# Nanobody substitutions against a DUF1320 protein

The target is a DUF1320 domain-containing protein from Oscillospiraceae, possibly just one domain of it.

Target sequence: MSCWEVKDYLGELTDISAYKEEEILPLCRSCIKEIDSRLKPDADREDFRVIAAAAGLAYYKLALKKSSLESEPSITSFKAGDVSIEQDSKTVEDFLERAKDFYDKKSADIIPLCKDDSFAFNQIKVM

Starting nanobody (VHH): QVQLQESGGGLVQPGGSLRLSCAASGSDLGARMAGWYRQDPGKGRELVALIRSSGTAYYAGSVKGRFTISRDNAKNTVYLEMSSLKPEDTAVYYCNALFRDSGDFVEFFWGQGTQVTVSS

Backbone model:
């Protein structure tokens, strides 16, 4: 699976057009690496479920970043995707919950492709 | 409220062709990604084809080269052109589409299904 395929899928989930490639591509590569480490050696990395799981993980990590930025004392705005990031705290919590749920569902879809001991985080990290 | 309506299913001979349509209503926003799943009785739904809002398509290996997915964003409609149909393509075909609302939340919606039967 390519970083480009995962980025393109992520763009269907949320507006990433304002992000620089140097911010989004490393996130996608990290998520690919994390998902790949859980897969059986013979699993098809081009399986659409694998692409969806990596994109879902990236989506969840973006939501975690938004939540962390809200807790920063000096944060007043977010320059990329500005309006969406500055929304109130209740919207940020809802976004985090929905992103987590999305990732959980996509992660579950790849369980048959994963190693038996691949607990790595097919589980949610609750904040 | 988003609703998806499939049409175009029916009975066809092996080697024949069908065109499925999925029209979306109930949202001012067009679908993000959309696709087709199929299901045999007592089994889970299997991805057949998916198309992105950009027009980029993905196909299950069992249908590559025989099926073509396309979309008409102006009509908010997704199509599945099925050719060289085989008895194993017999299933209920479901449309599935992802919508993003004004709060940037995403949700997949399902149609009610259309039967495709390939039998001599």

The site is mostly helical, including target Asp8, Tyr9, Glu12, Leu13, Phe48, Tyr59, Phe95, Arg98 and Phe102, with loop residues such as Thr14 and Glu46. Numbering is sequential along each chain, not by an antibody scheme.

All structures and binding outcomes here are computer predictions, not measurements. Each design substitutes residues in the baseline, the best nanobody so far, and is compared with it.

## Design 1

Problem: What do S54Y in CDR2 and F105N in CDR3 do together?

Solution: Predicted affinity decreases. Binder Ser54 only grazed target Asp8, whereas Phe105 lay against target Asp94, Phe95 and Arg98. The variant has no reliable pose, and neither substitution can be singled out.

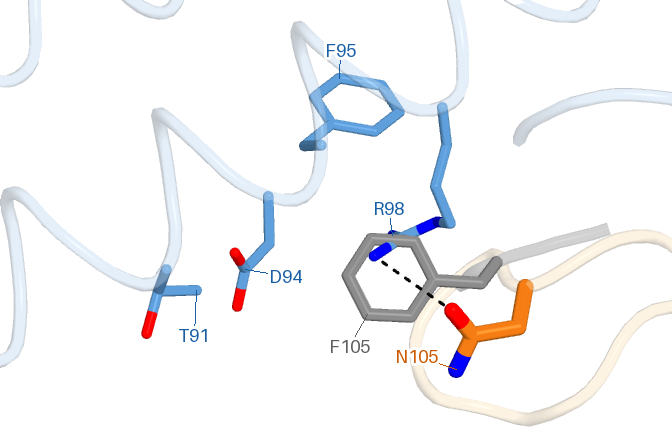
F105N near target Asp94, Phe95 and Arg98, with the old side chain gray, the new one orange and target residues blue. Dashes in these pictures mark polar contacts in a single prediction; some don't hold up in repeat predictions, and the text doesn't count them.

## Design 2

Problem: How does R100Y in CDR3 fare?

Solution: The modelled interaction gets much weaker. Binder Arg100 rested on target Leu13 and Thr14 and hydrogen-bonded to the Thr14 backbone. A rigid tyrosine probably cannot replace that flexible donor, though its placement is uncertain.

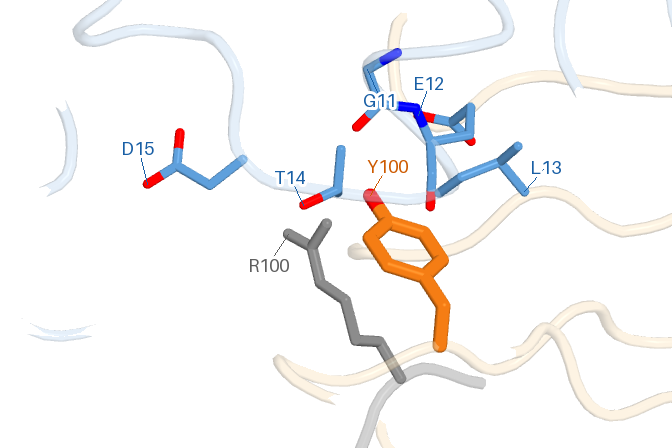
R100Y overlaid on the earlier pose, near target Leu13 and Thr14.

## Design 3

Problem: What follows from Y58D in CDR2?

Solution: It is expected to hurt. Binder Tyr58 lay against target Phe48, which a short, charged aspartate would probably cover poorly. No dependable pose confirms this.

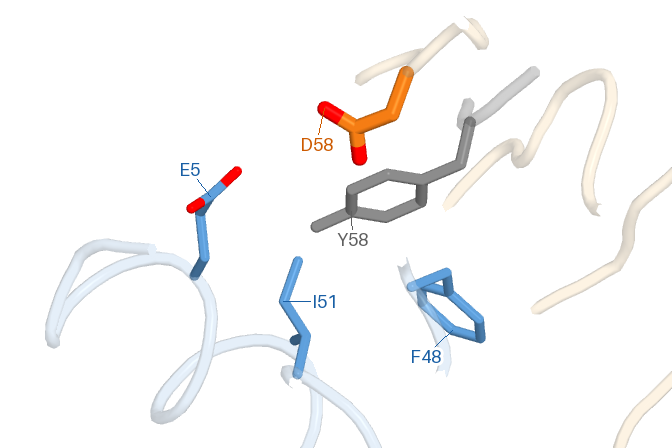
Y58D near target Phe48 and Ile51.

## Design 4

Problem: How does R52F in CDR2 affect binding?

Solution: Predicted affinity increases. Binder Arg52 touched target Asp8 and Tyr9, forming a salt bridge with Asp8. Phenylalanine touches both and adds target Glu12. Ring packing apparently outweighs losing the bridge and the contact between binder Val106 and target Phe102. R52F joins the baseline.

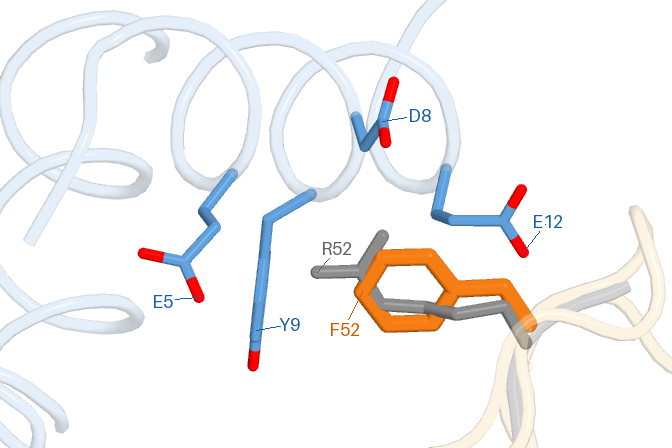
R52F beside target Asp8, Tyr9 and Glu12.

## Design 5

Problem: What happens with F105G in CDR3?

Solution: Predicted affinity is essentially unchanged. Glycine gives up the ring's contacts with target Asp94 and Phe95 and only brushes Arg98. Binder Asp101 gains a salt bridge to target Arg98, perhaps compensating. The baseline keeps Phe105.

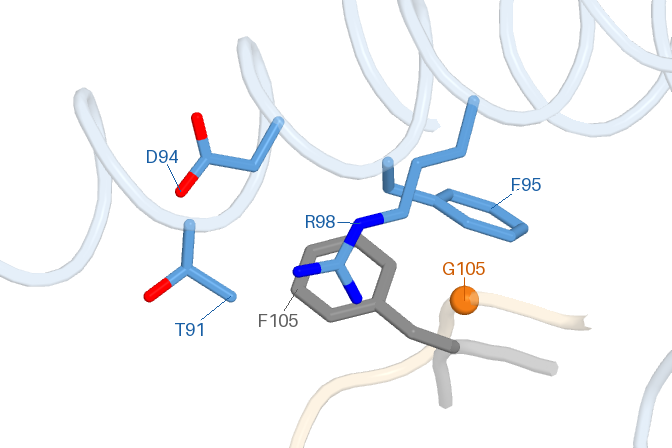
F105G near target Asp94, Phe95 and Arg98.

## Design 6

Problem: How do F52H in CDR2 and L98F in CDR3 combine?

Solution: The pair is predicted to bind far more weakly. Histidine makes the ring facing target Tyr9 more polar, while phenylalanine adds bulk where binder Leu98 skimmed target Glu12 and Leu13. Either could matter, and the pose is unresolved.

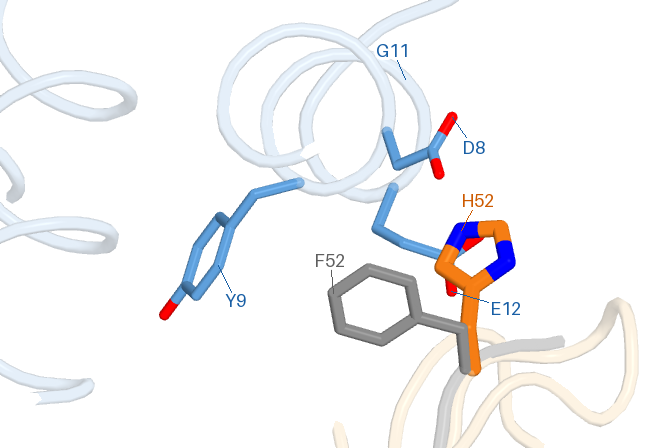
F52H overlaid on the earlier pose, near target Asp8, Tyr9 and Glu12.

## Design 7

Problem: What about F52H with Y58W, both in CDR2?

Solution: Predicted affinity decreases sharply. The original rings covered target Tyr9 and Phe48, respectively, and their replacements yield no trustworthy pose. Histidine is a recurring suspect but is not tested alone.

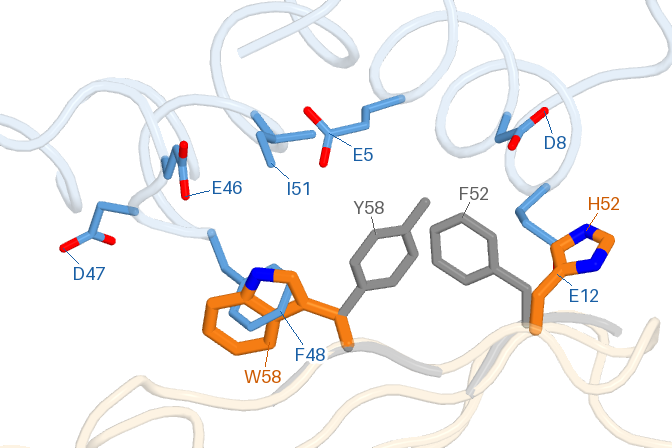
F52H and Y58W overlaid on the earlier pose, near target Asp8, Glu12 and Phe48.

## Design 8

Problem: What results from M33R in CDR1 plus F52N in CDR2?

Solution: The modelled interaction gets weaker. Binder Arg33 still touches target Tyr9 and Glu12, but trades methionine's backbone hydrogen bond to Glu12 for a salt bridge. Binder Asn52 loses target Asp8 and Tyr9 and hardly reaches Glu12. The new charge pair seemingly cannot offset these losses.

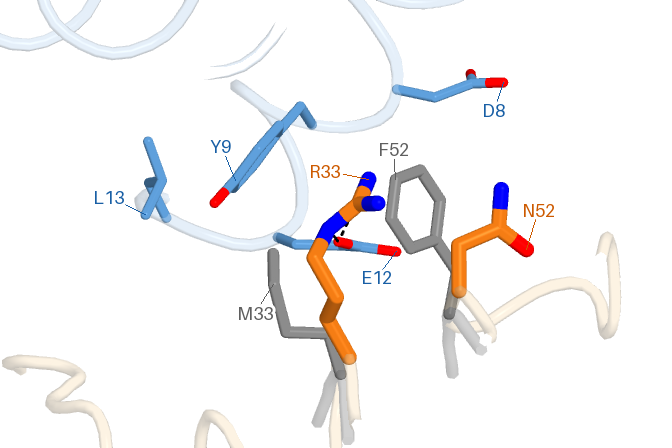
M33R and F52N beside target Asp8, Tyr9 and Glu12.

## Design 9

Problem: How does F52W in CDR2 compare?

Solution: It is predicted to bind more weakly. Tryptophan keeps target Asp8 and Glu12 and reaches Phe48, but loses Tyr9. Fit against Tyr9 may matter more than ring size.

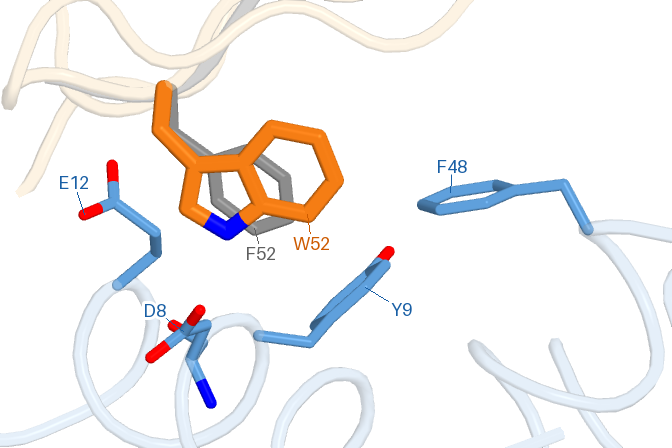
F52W among target Asp8, Tyr9, Glu12 and Phe48.

## Design 10

Problem: What do R32N in CDR1 and F108M in CDR3 change?

Solution: Together they are expected to hurt. The shorter binder Asn32 loses arginine's hydrogen bond to the target Gly11 backbone. Binder Met108 only grazes target Phe102 and Lys106, whereas phenylalanine sat against Phe102. Either loss could be responsible.

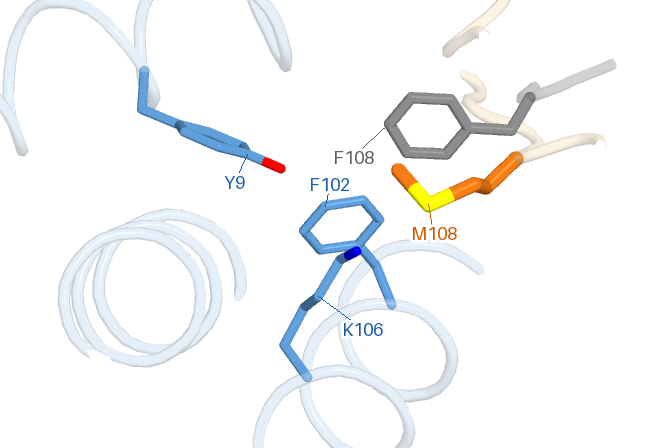
F108M near target Phe102 and Lys106.

## Design 11

Problem: How does Y58L in CDR2 fare alongside L98F in CDR3?

Solution: Predicted affinity decreases greatly. Yet binder Leu58 retains target Phe48, binder Phe98 settles against target Leu13, and binder Arg100 gains target Asp15. These contacts do not explain the drop. L98F also appears in design 6, but never alone.

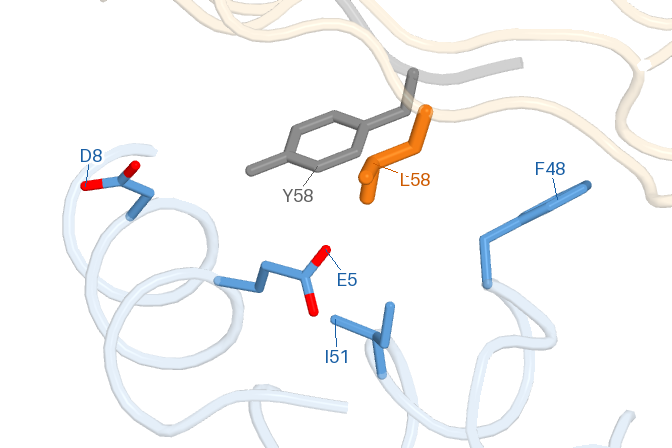
Y58L near target Phe48 and Ile51.

## Design 12

Problem: What is the effect of S53I in CDR2?

Solution: The modelled interaction stays about level. Binder Ser53 hydrogen-bonded to target Glu12 through both backbone and side chain, while isoleucine scarcely touches it. New packing of binder Leu98 on Glu12 may compensate. The baseline keeps serine.

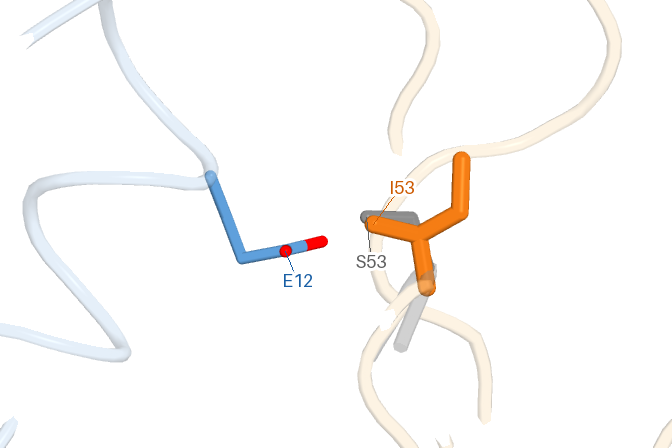
S53I beside target Glu12.

## Design 13

Problem: What comes of L50D in CDR2 with F105R in CDR3?

Solution: The design is predicted to bind more tightly. Binder Leu50 brushed target Tyr9, whereas Asp50 meets target Phe48. Binder Arg105 loses target Asp94 and Phe95 but lies against Arg98 despite their like charges.

Neither pairing is an obvious chemical match, so the gain may be indirect. Binder Leu98 gains target Glu12, binder Arg100 gains target Leu13, and the binder Asp104 backbone hydrogen-bonds to target Tyr59. Both substitutions enter the baseline, their separate effects unknown.

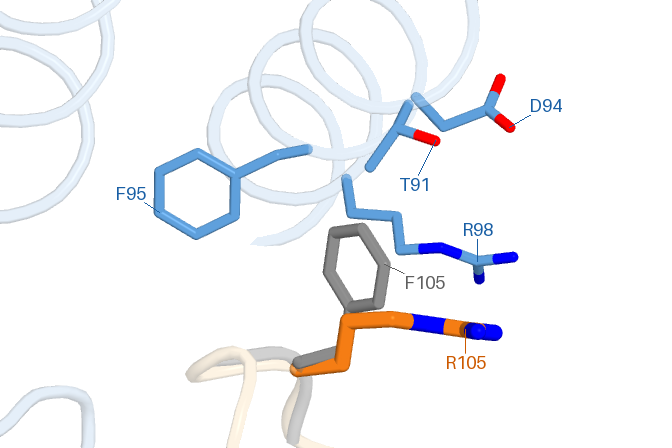
F105R near target Asp94, Phe95 and Arg98.

## Design 14

Problem: How do M33I in CDR1 and D104N in CDR3 perform?

Solution: The modelled interaction gets far weaker. Binder Ile33 preserves methionine's contacts with target Tyr9 and Glu12. Binder Asn104 loses aspartate's hydrogen bonds to target Thr14 and Tyr59 and its packing on Thr14 and Phe95. Binder Tyr58 and Leu98 also lose contacts. This pair alone cannot apportion the damage.

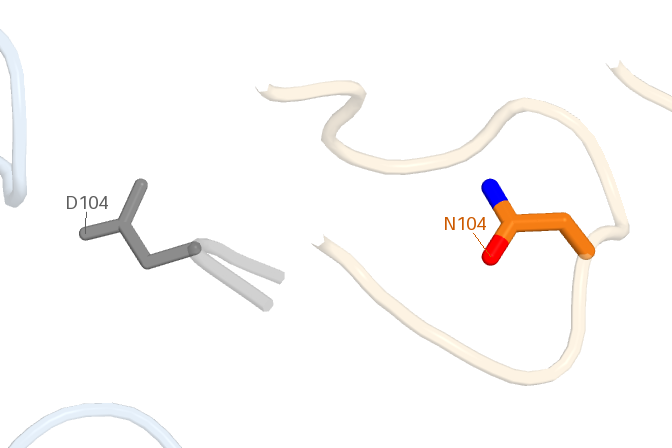
D104N with the old binder overlaid on the new pose, and no target residue near enough to draw.

## Design 15

Problem: What does F108V in CDR3 do?

Solution: Predicted affinity decreases. The smaller valine keeps target Phe102 but loses Lys106. Binder Leu98 shifts from target Glu12 to Phe102, and binder Tyr58 loses hydrogen bonds to the target Glu46 and Phe48 backbones. The ring may help seat the whole nanobody.

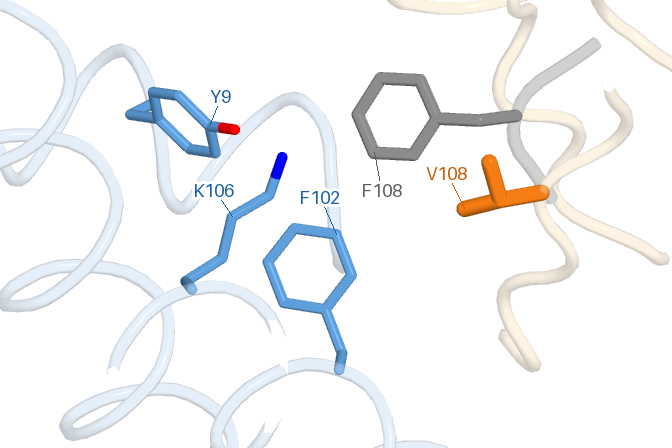
F108V beside target Phe102 and Lys106.

## Design 16

Problem: What follows from D50Y in CDR2 and L98T in CDR3?

Solution: The combination is expected to hurt. Binder Tyr50 still meets target Phe48, but the shorter Thr98 nearly loses target Glu12. Binder Tyr58 gains target Ile51, yet hydrogen bonds to target Phe48 and Tyr59 vanish, as does binder Arg100's packing on target Leu13. Either substitution might disturb the fit.

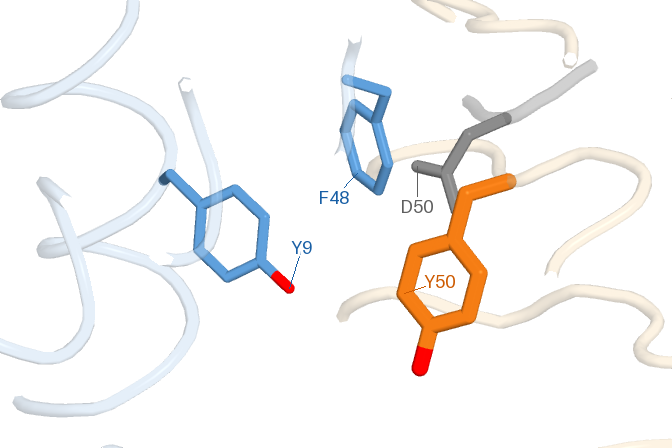
D50Y near target Tyr9 and Phe48.

## Design 17

Problem: What does M33I in CDR1 do alone?

Solution: It is predicted to bind much more weakly. Isoleucine retains the contacts with target Tyr9 and Glu12, but binder Leu98 loses its packing on Glu12, and binder Arg100 its hydrogen bond to that residue's backbone. The branched side chain may displace neighbours that flexible methionine accommodates. M33I could therefore suffice to explain design 14.

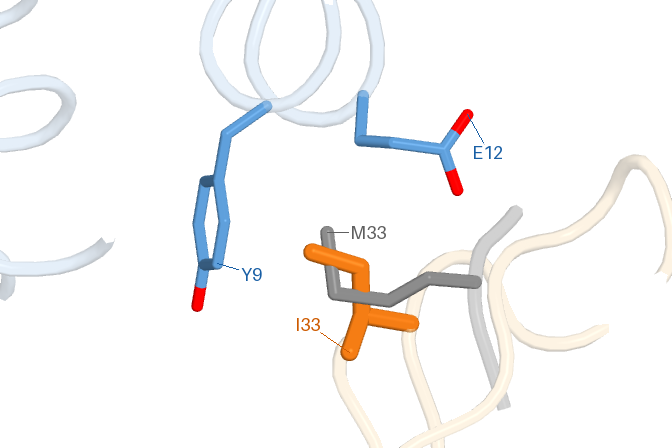
M33I beside target Tyr9 and Glu12.

## Design 18

Problem: How do G103Y and D104N, both in CDR3, fare?

Solution: The modelled interaction gets weaker. Binder Tyr103 skims target Thr91, where glycine skimmed Phe95. Binder Asn104 loses the hydrogen bonds to target Thr14 and Tyr59. Binder Glu107 gains a salt bridge to target Arg98, but binder Arg32 and Tyr58 lose contacts. Either substitution may reshape the loop.

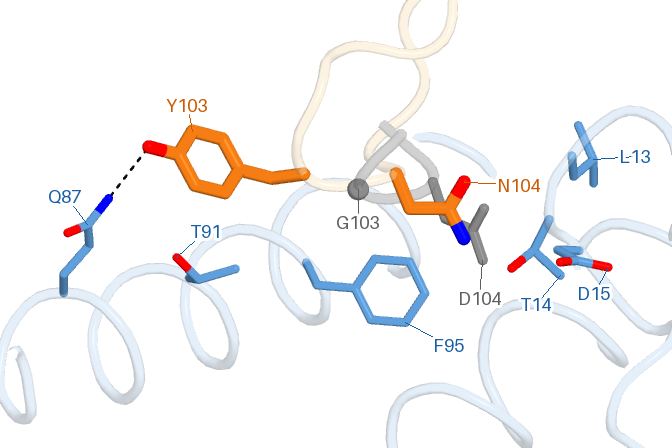
G103Y and D104N near target Thr14, Thr91 and Phe95.

## What the predictions favor

Design 13, carrying L50D, R52F and F105R, is best overall. It is predicted to bind far more tightly than the start, with moderate confidence in its interface.

Final sequence: QVQLQESGGGLVQPGGSLRLSCAASGSDLGARMAGWYRQDPGKGRELVADIFSSGTAYYAGSVKGRFTISRDNAKNTVYLEMSSLKPEDTAVYYCNALFRDSGDRVEFFWGQGTQVTVSS

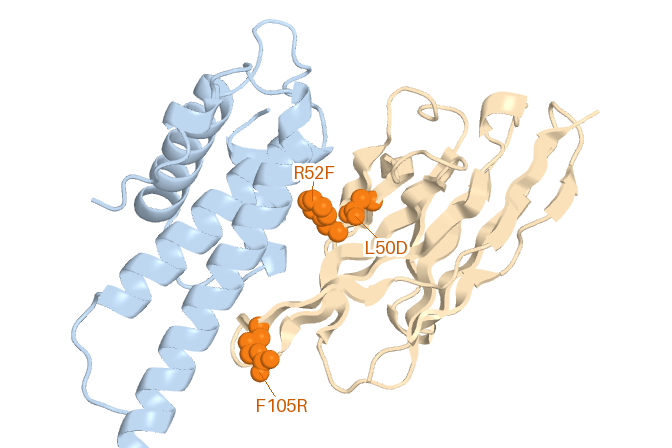
The final complex, with the target pale blue, the binder pale orange and changed side chains as orange spheres.

Around target Tyr9 and Glu12, the predictions favor unbranched methionine at binder position 33 and phenylalanine at 52. They favor binder Arg100 donating hydrogen bonds to the target backbone at Gly11, Glu12 and Thr14, Tyr58 against target Phe48, and Phe108 against target Phe102 and Lys106.

Support for binder Arg32, Leu98 and Asp104 comes only from paired substitutions, and Asp50 and Arg105 are supported only together. Positions 53 and 105 appear more tolerant.

The single substitutions to avoid are M33I and R100Y above all, then F52W, Y58D and F108V. Across this site, the predictions favor close fit and preserved neighbouring contacts over simply adding bulk or salt bridges.